# Mutating a nanobody against phosphinothricin acetyltransferase

The target is a bacterial phosphinothricin acetyltransferase, an enzyme that inactivates the herbicide phosphinothricin.

Target sequence: MIRNVTLNDAVIITEIYNYYIKNSIATFDEEPVEVVYFESKIKEVTKHFSWYVFEKDNEVLGYAYANSWNTRSAYYKTAEVSVYLKPNIVSRGIGTFLYEKLINELKEQNYHVVIGGISLPNEASVRLHEKFGFQKVAHFKEVGYKFNKWVDVGYWQLTLNNKSK

Starting nanobody (VHH): QVQLVESGGGLVQAGGSLRLSCAASGRTDSIARMGWFRQAPGKERESVAAIVLLIGLTHYADSVKGRFTISRDNSKNTVYLQMNSLKPEDTAVYYCAAAELGASWDEYGYLYWGQGTQVTVSS

Here is the predicted structure of the unmutated complex.
Amino acid sequence: MIRNVTLNDAVIITEIYNYYIKNSIATFDEEPVEVVYFESKIKEVTKHFSWYVFEKDNEVLGYAYANSWNTRSAYYKTAEVSVYLKPNIVSRGIGTFLYEKLINELKEQNYHVVIGGISLPNEASVRLHEKFGFQKVAHFKEVGYKFNKWVDVGYWQLTLNNKSK
Amino acid sequence: QVQLVESGGGLVQAGGSLRLSCAASGRTDSIARMGWFRQAPGKERESVAAIVLLIGLTHYADSVKGRFTISRDNSKNTVYLQMNSLKPEDTAVYYCAAAELGASWDEYGYLYWGQGTQVTVSS
Repeated sequence: MIRNVTLNDAVIITEIYNYYIKNSIATFDEEPVEVVYFESKIKEVTKHFSWYVFEKDNEVLGYAYANSWNTRSAYYKTAEVSVYLKPNIVSRGIGTFLYEKLINELKEQNYHVVIGGISLPNEASVRLHEKFGFQKVAHFKEVGYKFNKWVDVGYWQLTLNNKSK
Repeated sequence: QVQLVESGGGLVQAGGSLRLSCAASGRTDSIARMGWFRQAPGKERESVAAIVLLIGLTHYADSVKGRFTISRDNSKNTVYLQMNSLKPEDTAVYYCAAAELGASWDEYGYLYWGQGTQVTVSS
């Protein structure tokens, strides 16, 4: 079941995010964060953007949210999206359900462009974005350094066709 | 390989309606998007409408917004173009096209093309 995030979700969202901090290139944060970090982030993001969680049997299994692409005012119709799933449940369609809800909401809110950034390699995330019609538009080589390795970042773009075109 | 078969073209009076269909067959599991293009005599082929098959996200050319509707039936691997309020300027050969995952949205991102179906709108 997809639902709006609440502040009570900050505990499990922090646990999910800290797993990826410690075990992956999916985030370039390197130090675990405190629950208060996500409490604050949820409050700030949800002022203007949607944040959804996927819940099954009273357990949050993943989350997705949108945020501004860039704070300069001319970017106001461009959003960046992010998705994180509990480990060991990837490929069970949860990312698809979260992104479907999130991207449809951005379309209803009259956004023009949606951007997803992906640390590479990450075939599951690439396939997820491309299923939704995103196209790779940028590849930044070796812009991250984690686990004693240089890490690339790619960007995928989806242009929405809103009715005021 | 993917094969696309269009149907539903014909002759119609201005103000009338037609519904085009495009059935996809073959290795359709790699197809992320389908669309309609049209080409009038002496003119370049232009995009008309496109739909992302997974979520039904649609895109339309400005000249057809509000008059044309693209839809899909994923169980039949088929997309439709409902064309209402037709104008003589809509006269063209209409092509169905399909794009694989990650392909660009311009005509060059479409790898598979149908044979085309003629739509003629008389005044």

The target site takes in two helical stretches (T96 to K107 and E130 to F132), the loop and strand from G133 to Q135, and the C-terminal strand and tail (L158 to K165). Numbering is sequential along each chain, not an antibody scheme.

Structures and outcomes here are all computed, so a prediction decides each verdict, never an assay. Each candidate mutates the working design, meaning the best binder so far. Initially that is the starting nanobody, which cannot be placed on the target with confidence.

## L54Y and A103I

The binder takes L54Y in CDR2 and A103I in CDR3, and predicted binding declines. Both add bulk, an aromatic ring in one case and a branched chain in the other. Neither version has a reliable placement, so no contacts explain the decline.

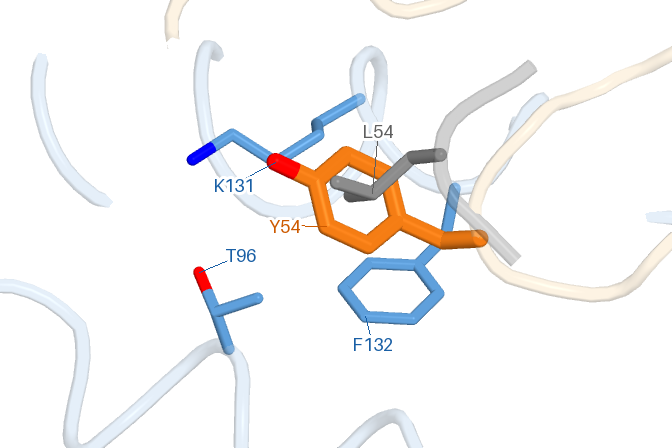
L54Y near target T96, K131 and F132, with the old side chain gray, the new one orange and target residues blue. Throughout, dashed lines are the polar contacts of just the one model drawn; a bond that most other predictions lack is treated as absent in the text.

## A103Q

If A103Q goes in alone, the working design remains the better predicted binder. Glutamine offers hydrogen bonding that alanine lacks, but the complex stays too uncertain to show any partner for it.

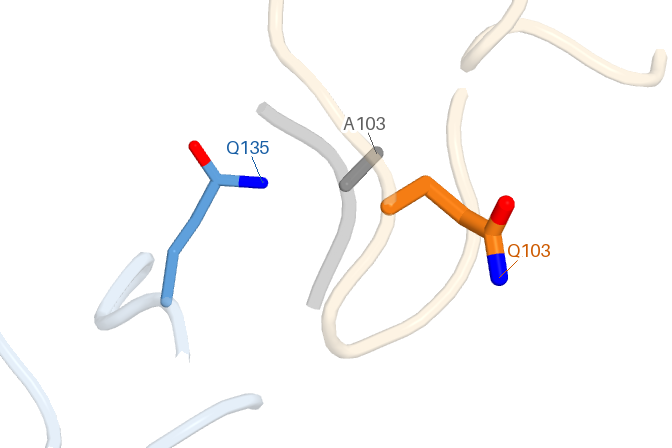
A103Q with target Q135.

## L54H

L54H comes out as a predicted setback. It trades a greasy CDR2 side chain for a more polar ring, again without a trustworthy complex to interpret.

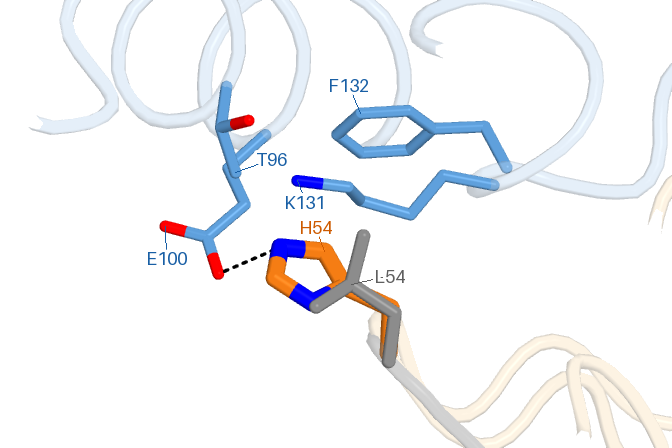
L54H among target T96, E100, K131 and F132.

## H59N and L101R

Applied together, H59N and L101R are predicted to disfavor binding. CDR2 gets a small amide and CDR3 a positive charge. The binding mode remains unresolved, and the two effects cannot be separated.

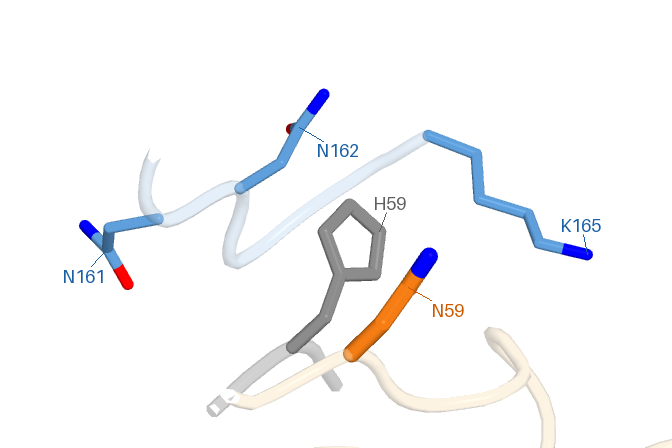
H59N with target N161, N162 and K165.

## L54I

The L54I variant performs better than the working design in the prediction. The nanobody now has a credible placement, with I54 resting against target T96, K131 and F132.

Isoleucine is as large and hydrophobic as leucine, but branches closer to the backbone. That shape plausibly suits the phenyl ring of F132 and the hydrocarbon stem of K131 better than leucine or the rings tried earlier. L54I carries forward.

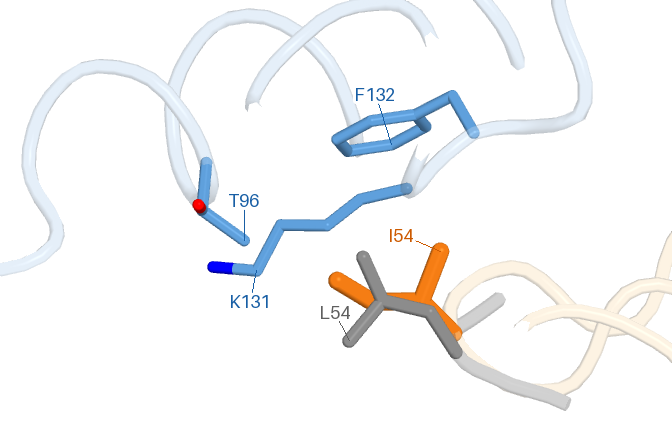
L54I against target T96, K131 and F132.

## I55Q and H59Y

With I55Q and H59Y in CDR2, predicted binding declines sharply. Binder I55 had been nestled among target E100, I103, N104 and F132. Binder H59 had hydrogen-bonded to the backbone of target T159 and K163 while lying along N161, K163 and S164.

The candidate can no longer be placed reliably. A polar glutamine may suit the hydrophobic I103 and F132 poorly, and tyrosine cannot copy histidine's hydrogen-bond geometry. Either could be responsible.

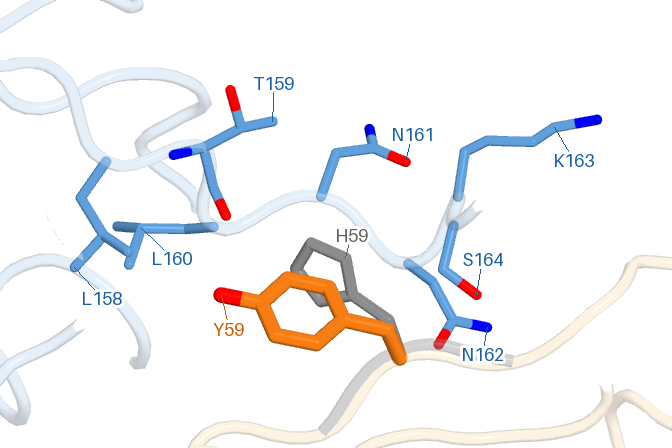
H59Y laid onto the earlier design's pose, beside target L158 to S164.

## L101P and S104Q

If L101P and S104Q go into CDR3, the working design is expected to be outperformed. Binder L101 lay against target E130 and K131, and proline keeps only E130. Binder S104 merely grazed target Q135, whereas the longer glutamine hydrogen-bonds to it.

The new bond and a stiffer loop may both help, enough to offset I54 losing target T96 and I55 losing target E100. Both mutations are kept, with the credit undivided.

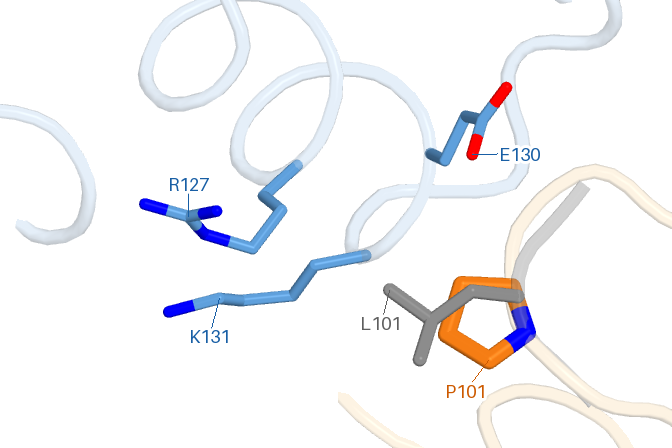
L101P near target R127, E130 and K131.

## L57I and T58S

The CDR2 pair L57I and T58S is a predicted improvement. At binder position 57, contacts move from target L158 and L160 to K107 and L160, so isoleucine can use both a leucine and, presumably, the lysine's nonpolar stem. Position 58 loses a methyl group, and its light touch moves from target N161 to N162. These modest shifts don't single out a cause. Both mutations join the working design.

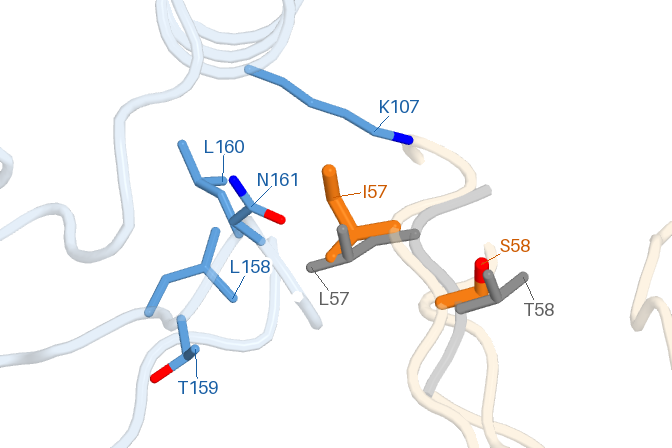
L57I and T58S with target K107 and L158 to N161.

## I54V and I57T

Introducing I54V and I57T strongly disfavors predicted binding. Binder V54 still meets target K131 and F132, though with one carbon fewer. Binder T57 keeps target L160 but exchanges K107 for N161.

Both replacements retain the branch near the backbone, so branching alone seems insufficient. The likely cost is lost hydrophobic volume at one or both positions.

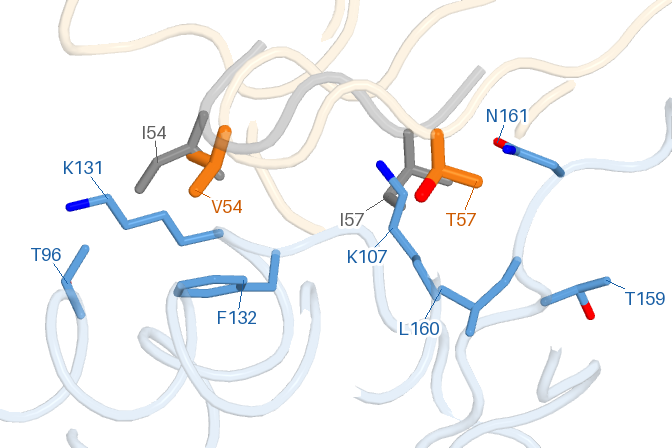
I54V and I57T with target T96, K107, K131, F132 and T159 to N161.

## A32P and G102R

The variant with A32P in CDR1 and G102R in CDR3 is predicted to perform far worse than the working design. Binder A32 had skimmed target E130 and K131, and G102 had skimmed E130, F134 and Q135. Afterward there is no dependable placement. Proline may distort CDR1, or arginine may not fit where glycine sat.

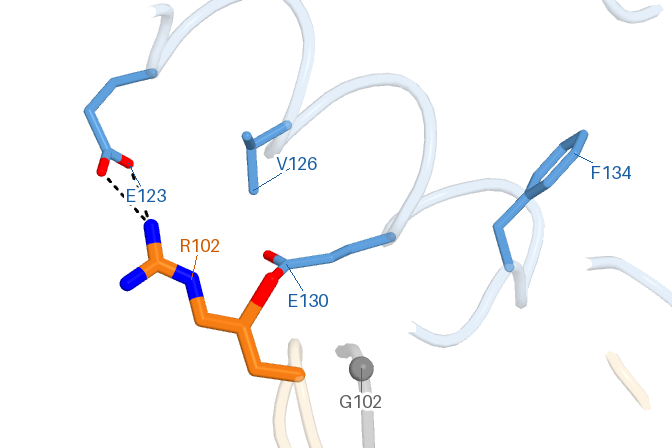
G102R near target E123, V126, E130 and F134.

## G56D and A103K

The binder receives G56D in CDR2 and A103K in CDR3, and predicted binding improves. G56 only brushed target K107, while D56 hydrogen-bonds to it through its own backbone. A negative charge near that lysine could also help, though no salt bridge is seen.

Binder K103 touches target Q135 as lightly as alanine did. The visible change is therefore at 56, but neither mutation is tested alone. Both carry forward.

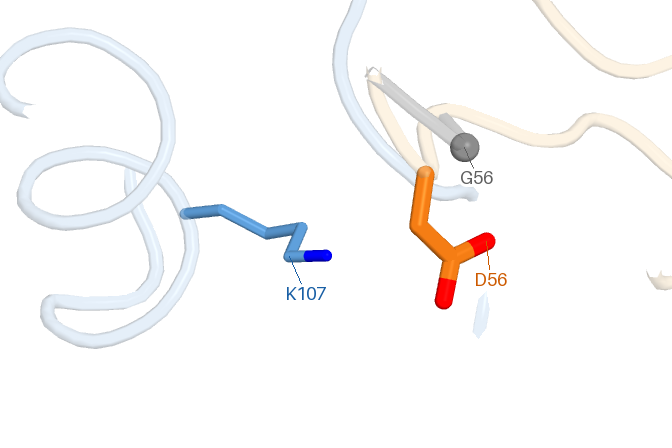
G56D beside target K107.

## S58L and Y108S

If S58L and Y108S go ahead, the working design is roughly matched in the prediction. In the working design, the backbone of binder S58 now hydrogen-bonds to target N161. Leucine leaves only a faint contact there, but the backbone of binder I55 gains a bond to target K107, which may compensate. CDR3 position 108 has no lasting target contact with either residue. Neither mutation is adopted.

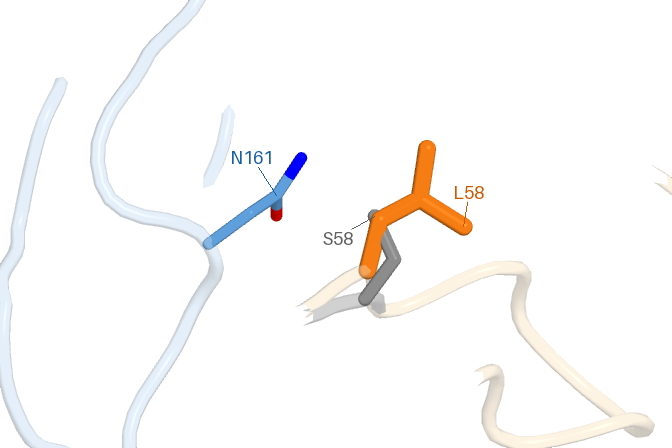
S58L beside target N161.

## S58L and Y110E

S58L paired with Y110E is a neutral change in predicted binding. This time L58 preserves the backbone bond to target N161, so that bond does not require serine. CDR3 position 110 makes no consistent target contact before or after.

Elsewhere, binder R33 and H59 gain bonds to the backbone of target G133 and L160, respectively, and the I55 backbone bonds to target K107. Meanwhile binder V52 loses target F132, I55 loses target I103, and D56 loses its K107 bond. These changes apparently balance, and the working design stands.

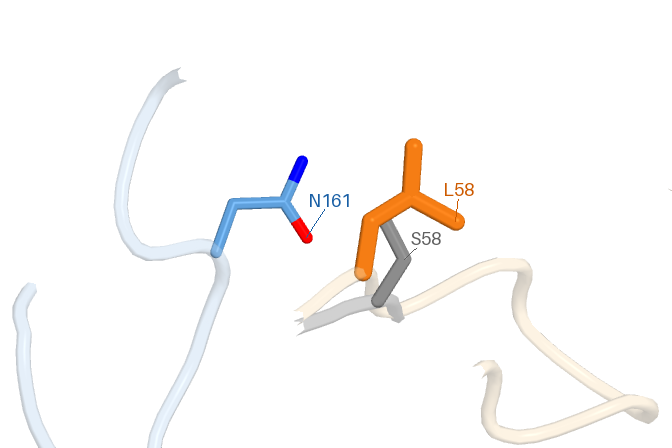
S58L with target N161.

## G102L

Applied alone, G102L heavily disfavors predicted binding. Where glycine lightly met target E130, F134 and Q135, leucine leans on E123, V126 and R127 and forms a backbone hydrogen bond to E130.

That looks like a gain locally, but the whole nanobody shifts. Binder I57 loses target K107, and framework K65 loses target N162. Making room for the side chain seems to pull the binder away from contacts that matter more.

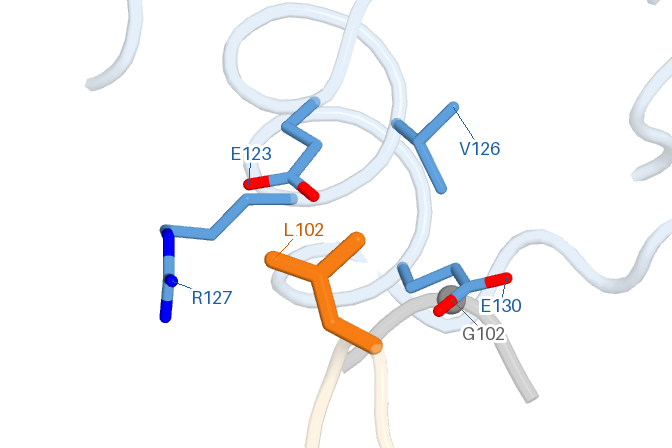
G102L, with the old binder laid onto the new pose, near target E123, V126, R127 and E130.

## I57L and S58T

The I57L and S58T variant, which restores both starting residues, is predicted to perform worse than the working design. Leucine reaches the same target residues that I57 now does: K107, L158 and L160. Threonine, however, reduces the backbone bond with target N161 to a glancing contact.

Binder I55 also loses target I103, and the backbone bond to target K107 passes from D56 to I55. Similar rearrangements cost nothing in the S58L candidates, so the contacts explain little. Still, the result agrees with the earlier preference for I57 and S58 together.

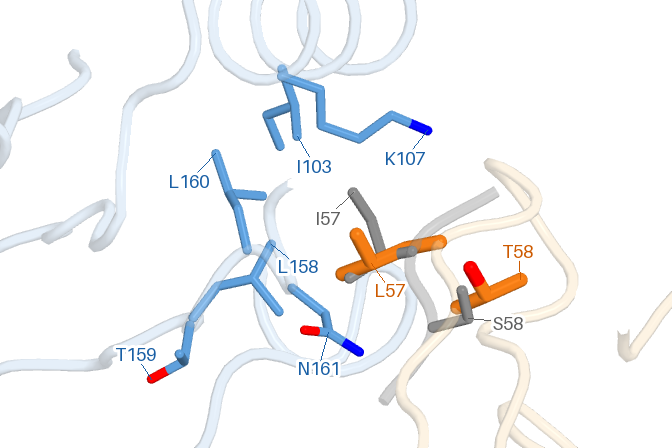
I57L and S58T with target I103, K107 and L158 to N161.

## S58L and G102I

The binder takes S58L and G102I, and predicted binding falls steeply. Like leucine before it, I102 trades glycine's light contacts for target E123 and R127, plus a backbone bond to E130. Binder P101 gains target K131, but L58 has no stable contact and H59 no longer rests on target T159.

Since S58L is tolerated in two other pairings and G102L is damaging alone, G102I is the likelier cause.

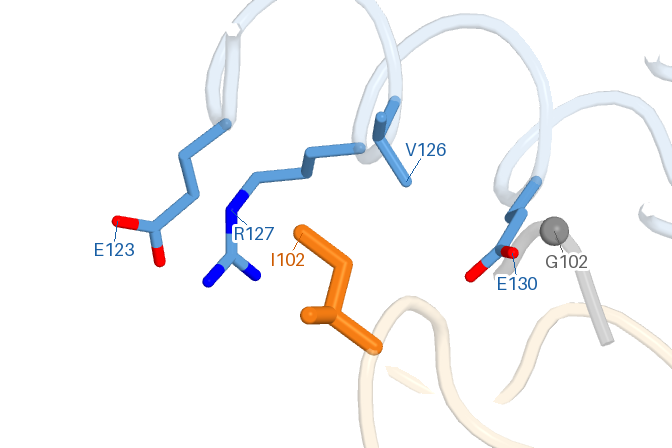
G102I, with the old binder laid onto the new pose, near target E123, V126, R127 and E130.

## I54H and G102D

If I54H and G102D go in, the working design is by far the better predicted binder. The candidate cannot be positioned with confidence. Histidine replaces the hydrophobic side chain that met target K131 and F132, while aspartate adds bulk and negative charge near target E130. Both positions have already looked sensitive, so either may contribute.

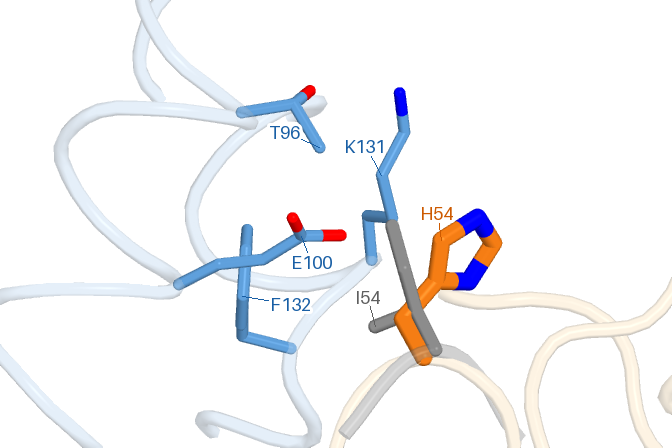
I54H among target T96, E100, K131 and F132.

## S58G

S58G is a predicted setback. The backbone bond to target N161 gives way to slight contacts with N161 and N162, and neighboring binder I57 loses target K107. Glycine has the backbone atoms needed for the bond, so its extra flexibility may be the problem, loosening this stretch of CDR2.

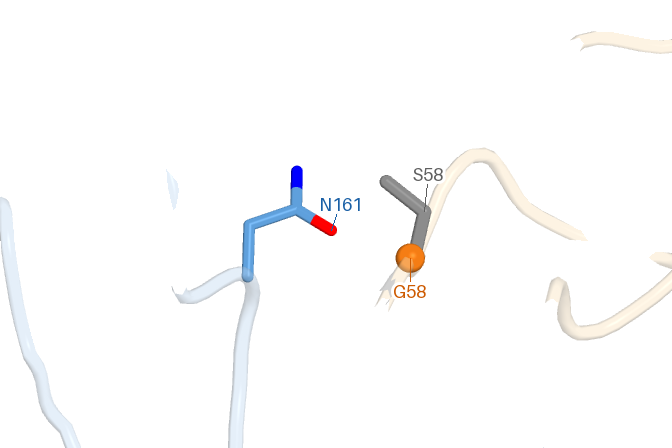
S58G beside target N161.

## What this target wants from a binder

The best design carries L54I, G56D, L57I, T58S, L101P, A103K and S104Q. It is predicted to bind far better than the start, although its modelled interface is only moderately confident.

Final sequence: QVQLVESGGGLVQAGGSLRLSCAASGRTDSIARMGWFRQAPGKERESVAAIVLIIDISHYADSVKGRFTISRDNSKNTVYLQMNSLKPEDTAVYYCAAAEPGKQWDEYGYLYWGQGTQVTVSS

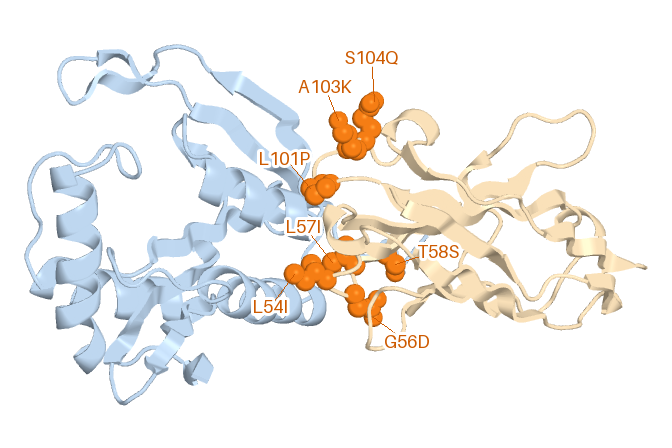
The whole final complex, with the target pale blue, the binder pale orange and side chains that differ from the start as orange spheres.

The predictions favor a hydrophobic CDR2 centered on target F132, which binder V52, I54 and I55 all contact. I54 also meets target K131, I55 meets E100, I103 and N104, and I57 covers K107, L158 and L160. Isoleucine is the favored residue at 54, 55 and 57, with the clearest evidence at 54.

Around that core, the models favor hydrogen bonds, many involving backbone. The backbones of binder D56, S58 and framework Y60 bond to target K107, N161 and N162, respectively. Binder H59 bonds to the backbone of target T159, and framework K65 lies against target N162 and K165. Aspartate at 56, serine at 58 and histidine at 59 are the choices to retain, though 58 can tolerate leucine.

In CDR3, the predictions favor P101 against target E130, glycine at 102, and W105 bonding to the backbone of target G133. K103 and Q104 arrive in successful pairs, but neither is among the main final contacts. Positions 108 and 110 appear more forgiving.

What the predictions argue against is any tested side chain at binder position 102, a ring at 54, glycine at 58, and smaller or more polar residues in the CDR2 core, although that last evidence comes mostly from paired mutations.